The target was peptidase M15A.

Target sequence: MSKWDSDTKLSQNFKLKEFEKSFVAKRKNIDNCVHDKETFKNLERLCKNIVQPIRNHFKIPFSPNSAYRSITLNRYIGSSDTSQHVLGQAVDLEIPRVSNQDLFDYVKNELNFDQVILEYYDGVNPNSGWVHISYVSDKDNRNRAMTFDGTHYRIVED

Starting binder: MTEEELREHLLIRIMEKAENGVEMAIEEGNVDVEKITDEAIQSIKSGKFRGVDVKELLSEDIENEDKERVLDFVKFAIEELKKQ

The structures and binding effects described here, however plausible, were predicted and never measured.

## Candidate 1

I12V/F76H altered the first template, the starting binder, whose Ile12 lay against the target's Tyr76 and Ile77 and whose Phe76 met Phe23 and Arg27. Predicted binding was greatly diminished, and no reliable pose emerged. Histidine, being more polar, may have covered Phe23 poorly, though the substitutions were not separated.

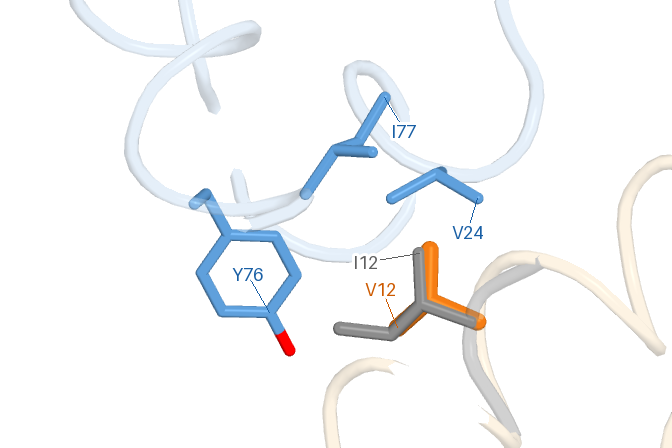
I12V beside the target's Val24, Tyr76 and Ile77, with the old side chain gray, the new one orange and target residues blue. These views use one predicted model apiece and draw its polar contacts as dashes; the text counts only contacts that most of the models share.

## Candidate 2

I44F/F76W replaced Ile44, which had no stable contact, and Phe76, which met the target's Phe23 and Arg27. The pair boosted predicted binding and became the template. Phe44 reached the target's Tyr120 and Trp130, while Trp76 added Lys26 to its partners. Larger rings probably buried more surface, though either could have driven the gain.

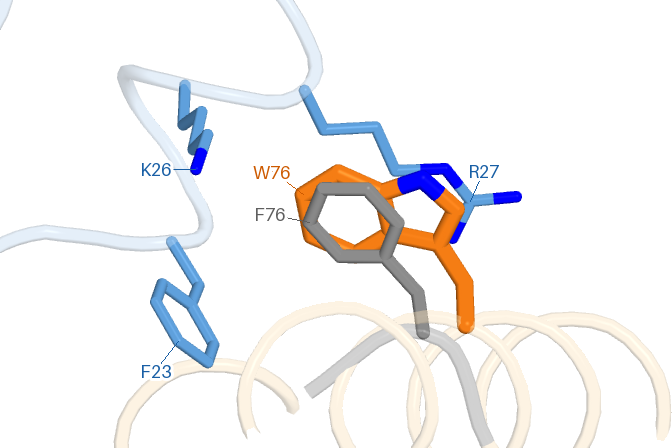
F76W with the target's Phe23, Lys26 and Arg27.

## Candidate 3

M15V/R69Q changed Met15, which grazed the target's Val24, and the binder's Arg69, which had no lasting partner. The computed call was strongly unfavorable. Val15 still grazed Val24, and the binder's Glu19 lost contact with Ser22. Such small shifts did not explain the drop.

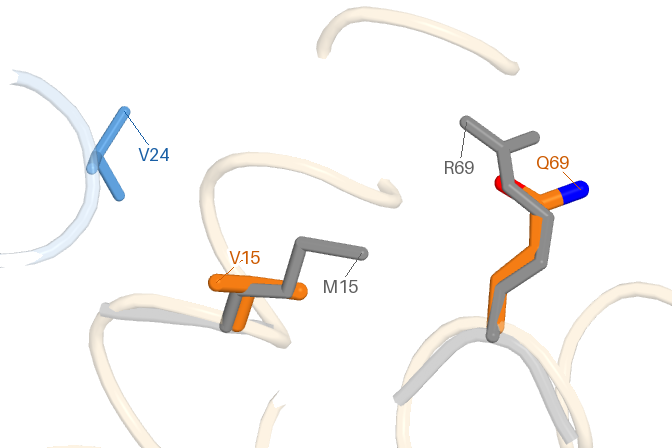
M15V/R69Q with the target's Val24.

## Candidate 4

In S43Y/F49Y/R50Y/R69K, Ser43 had brushed the target around Gly129, Phe49 had rested on Tyr120, Arg50 had hydrogen-bonded to the Gly78 and Gly150 backbones, and Arg69 had been free. Against the template, the prediction was far worse. Tyr49 kept Tyr120, but Tyr50 lost Gly78, and the binder's Glu28 lost its salt bridge to Arg97. The added bulk may have shifted the binder.

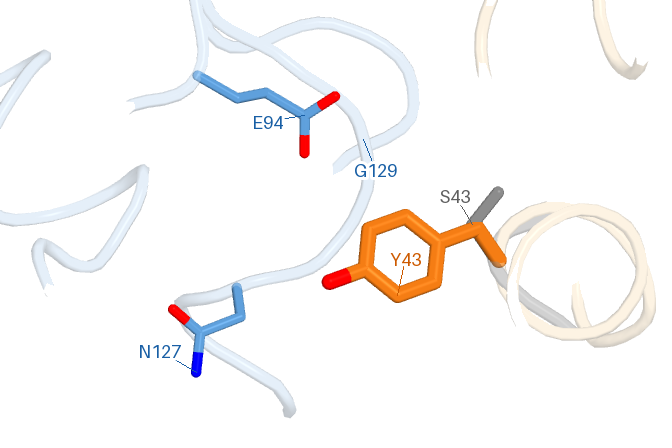
S43Y with the target's Glu94, Asn127 and Gly129.

## Candidate 5

M24L/R50Y/W76K/E80R replaced Met24, which covered the target's Glu94 through Pro96, along with Arg50 by Gly78 and Gly150, Trp76 on Phe23, and Glu80, salt-bridged to Lys26. The change badly hurt modelled binding, leaving no dependable pose. New positive charges facing the target's Lys26 and Arg27 were a plausible cause.

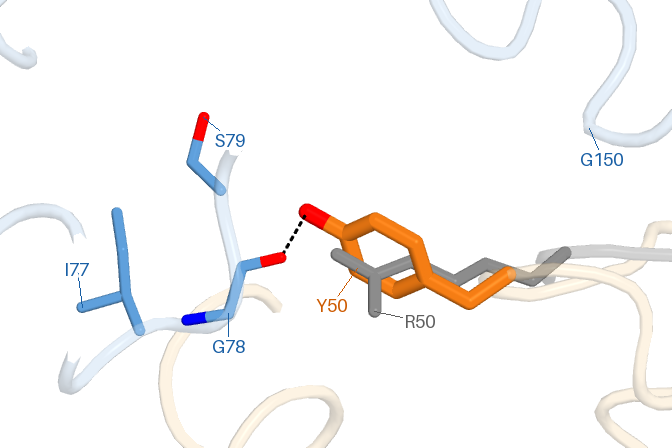
R50Y with the target's Ile77, Gly78, Ser79 and Gly150.

## Candidate 6

W76K/L81E exchanged two hydrophobic residues on the target's Phe23, with Trp76 also spanning Lys26 and Arg27. Expected binding was sharply diminished. Neither new residue held a contact, suggesting that this exposed ring needed nonpolar cover.

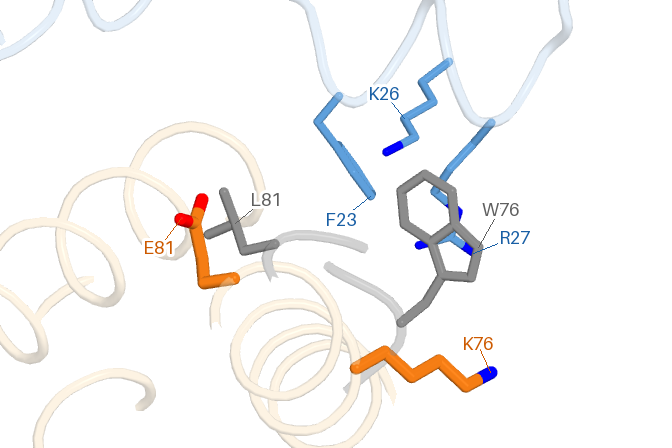
W76K/L81E with the target's Phe23, Lys26 and Arg27.

## Candidate 7

K17I/E19M/F73R removed the salt bridges from Lys17 to the target's Glu94 and from Glu19 to Lys21, plus the Phe73 ring against Phe23, Val24 and Arg27. This greatly reduced predicted binding, and the pose was uncertain. Lost charge pairing, or an arginine facing Arg27, could have been responsible.

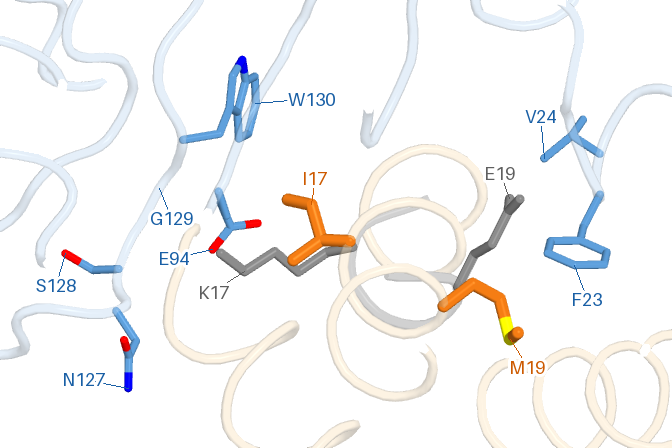
K17I/E19M with target residues including Phe23, Glu94 and Gly129.

## Candidate 8

F44D/D72K/F73Y changed Phe44 on the target's Tyr120 and Trp130, Asp72 just within reach of Arg27, and Phe73 on Phe23, Val24 and Arg27. The computed verdict was very unfavorable, with no trustworthy pose. Aspartate probably suited the aromatic patch poorly, and lysine may have repelled Arg27.

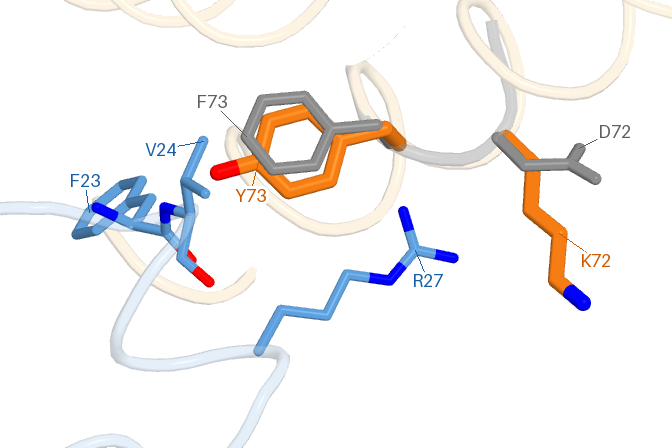
F73Y/D72K, laid onto the template's pose, with the target's Phe23, Val24 and Arg27.

## Candidate 9

K17L/E19M/G51Y/F73Q replaced the partners of the target's Glu94 and Lys21, a glycine backbone-bonded to Gly150, and the Phe73 ring on Phe23. It was predicted to bind far worse than the template and could not be placed reliably. As in candidate 7, losing both salt bridges and the ring offered a likely explanation.

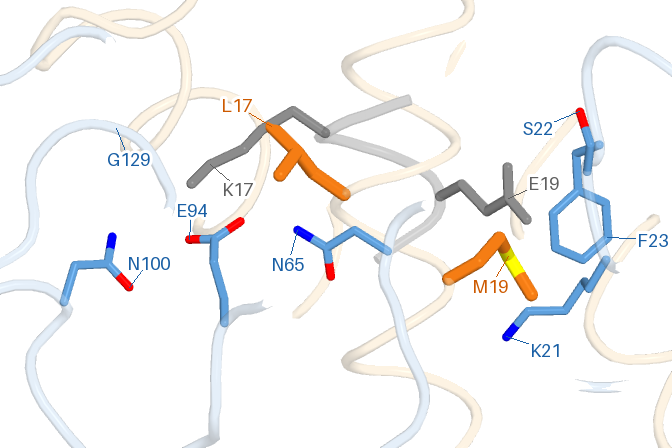
K17L/E19M with target residues including Lys21, Phe23 and Glu94.

## Candidate 10

E19T/F44R/Q84L altered Glu19, which bonded to the target's Lys21 and the Phe23 backbone, Phe44 on Tyr120 and Trp130, and Gln84, which skimmed Phe23. The change severely hurt predicted binding, and no clear pose remained. Threonine was perhaps too short for Glu19's bonds, and arginine a poor substitute for the ring.

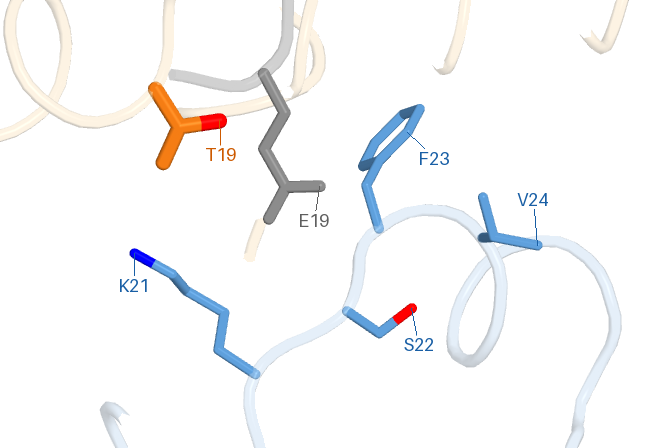
E19T with the target's Lys21 through Val24.

## Candidate 11

In N20T/M24W/R50Y, Asn20 had touched the target's Asn65 and hydrogen-bonded to Glu94, Met24 had covered Glu94 through Pro96, and Arg50 had bonded to Gly78 and Gly150. Predicted binding was enhanced, making this the template. Thr20 hydrogen-bonded to Asn65, Trp24 covered the same stretch as methionine, and Tyr50 kept both bonds. The binder's His9 also gained a bond to the target's Tyr76 backbone. A broad indole against proline may have helped, but no substitution was isolated.

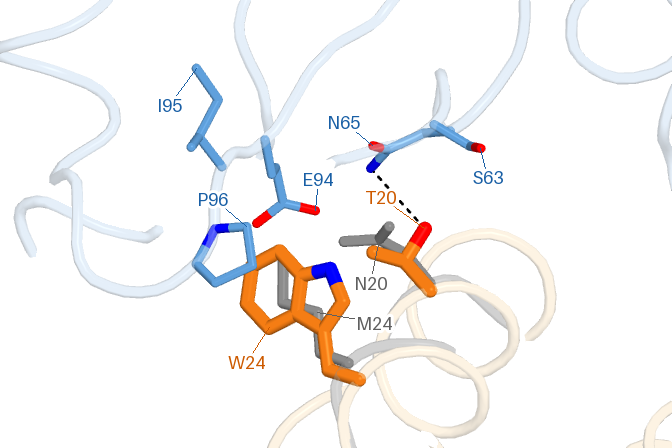
M24W/N20T with the target's Ser63, Asn65, Glu94, Ile95 and Pro96.

## Candidate 12

M15L/K17R/F44Y changed Met15 near the target's Val24, Phe44 on Tyr120 and Trp130, and Lys17, which paired with Glu94 and bonded to the Asn127 and Gly129 backbones. The set markedly reduced computed binding. Arg17 kept the salt bridge but lost both backbone bonds, Tyr44 retained only Trp130, and the hydrogen bonds from the binder's His9 and Thr20 disappeared. Charge alone seemed insufficient at position 17, where lysine's compact tip may have fitted better.

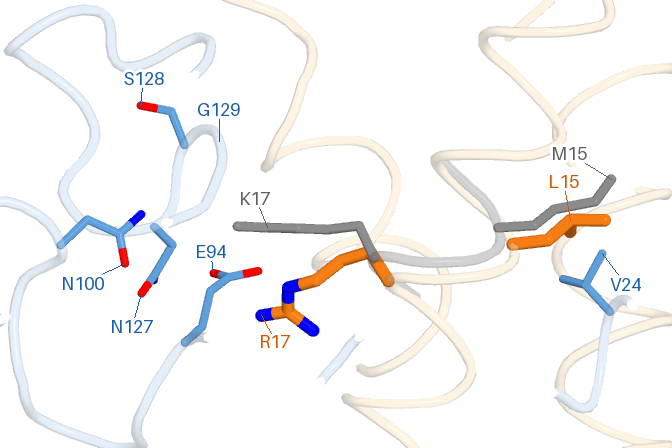
K17R/M15L with target residues including Val24, Glu94, Asn127 and Gly129.

## Candidate 13

E23K/A25P replaced Glu23, salt-bridged to the target's Lys21, and Ala25, a helix residue without stable target contact. The predicted effect was strongly unfavorable, and the pose was unresolved. Lysine could have repelled Lys21, while proline, lacking a backbone NH, could have broken the first helix.

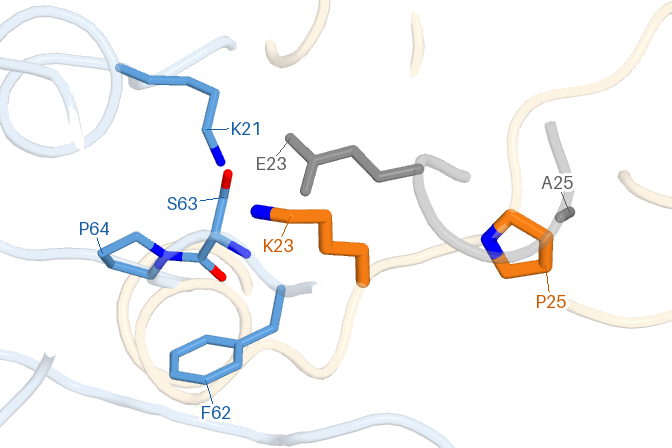
E23K/A25P, laid onto the template's pose, with the target's Lys21, Phe62, Ser63 and Pro64.

## Candidate 14

E16K/W24K/S43N/L81K altered Glu16 against the target's Val24 and Ile77, Trp24 over Glu94 through Pro96, Ser43 bonded to Gly129, and Leu81 on Phe23. Modelled binding fell far below the template's, without a credible pose. Placing lysines against largely nonpolar surfaces was probably costly.

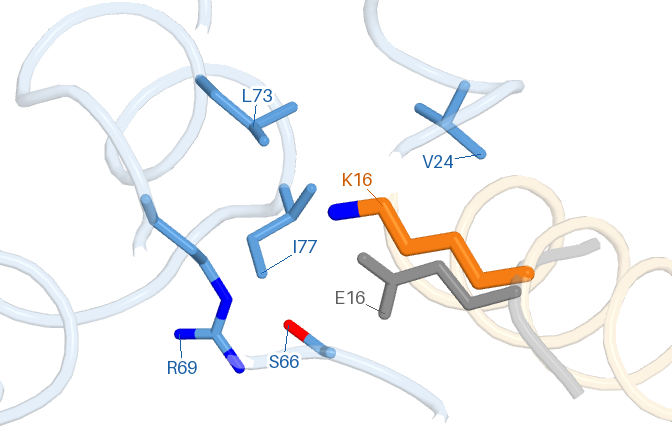
E16K, laid onto the template's pose, with target residues including Val24, Arg69 and Ile77.

## Candidate 15

I12E/R13K changed Ile12, on the target's Tyr76 and Ile77, and Arg13, which lay against Ile77 and Trp130 near the like-charged Arg69. The change greatly hurt expected binding, and placement was uncertain. Burying glutamate was the likelier problem, although lysine also lacked arginine's flat packing surface.

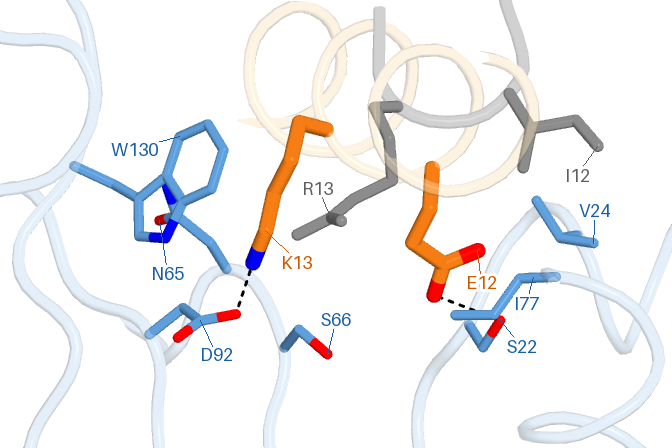
R13K/I12E with target residues including Val24, Ile77 and Trp130.

## Candidate 16

I12V/Q42E/D66T/I78V replaced Ile12 on the target's Tyr76 and Ile77, Gln42 at the edge of Asn125, and two residues without stable target contacts. Predicted binding was enhanced, and this became the template. Val12 added Val24 to its partners, and the Glu42 backbone bonded to Asn125. The binder's Asp72 paired with Arg27 and its Ser46 traded Asp122 for Val124, while Phe44 lost Tyr120. A subtle reseating may explain the gain. Valine's tolerance here also pointed to F76H as the liability in candidate 1.

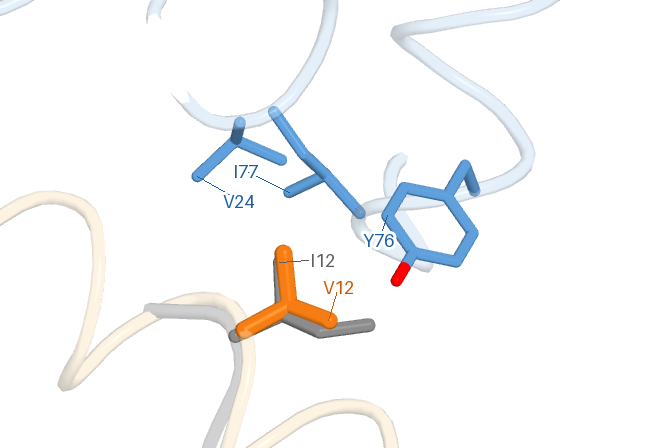
I12V with the target's Val24, Tyr76 and Ile77.

## Candidate 17

R13G/F44E/Q84L changed Arg13 and Phe44, both against the target's Trp130, and Gln84, which skimmed Phe23 and Lys26. The combination steeply reduced predicted binding. Gly13 and Leu84 held no contacts, and Glu44 only brushed Trp130. Uncovering that tryptophan probably mattered, and glycine may have loosened the helix.

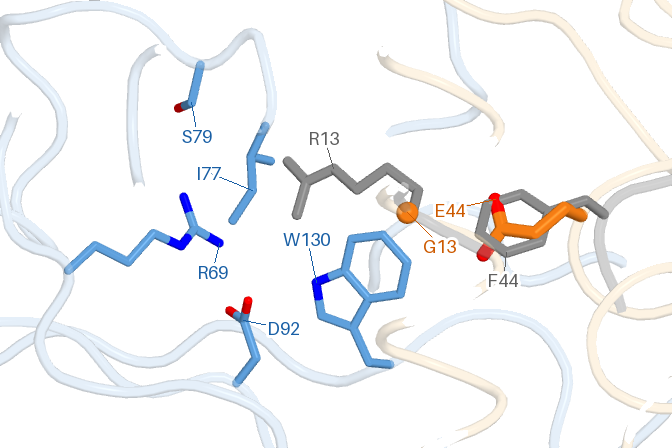
R13G/F44E with target residues including Ile77, Asp92 and Trp130.

## What the predictions favored

Candidate 16 was the best overall, carrying I12V/N20T/M24W/Q42E/I44F/R50Y/D66T/F76W/I78V. Its modelled interface was confident and its predicted binding far better than the starting binder's.

Final binder: MTEEELREHLLVRIMEKAETGVEWAIEEGNVDVEKITDEAIESFKSGKFYGVDVKELLSEDIENETKERVLDFVKWAVEELKKQ

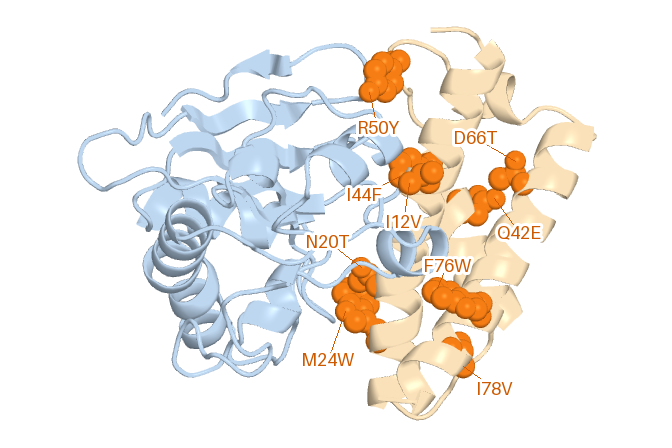
The final complex, with the target pale blue, the binder pale orange and side chains that differ from the start as orange spheres.

The predictions favored nonpolar cover for the target's hydrophobic patches. Binder Phe73, Trp76, Ala77 and Leu81 surrounded Phe23, while a small branched residue at position 12 met Val24, Tyr76 and Ile77. Phe44 and Arg13 covered Trp130, Phe49 met Tyr120, and Trp24 lay over Ile95 and Pro96.

Around these, they favored matched polar groups: binder Lys17 for the target's Glu94 and nearby backbone, Thr20 for Asn65, and acids at positions 23, 28, 72 and 80 for Lys21, Arg97, Arg27 and Lys26. Glu19 bonded to the Phe23 backbone, and the loop at positions 50 and 51 to the Gly150 backbone.

They disfavored designs that put charges on the hydrophobic anchors, reversed those acids, replaced Lys17, or placed proline or glycine in the first helix. Because every candidate combined substitutions, these patterns were better supported than any single residue's contribution.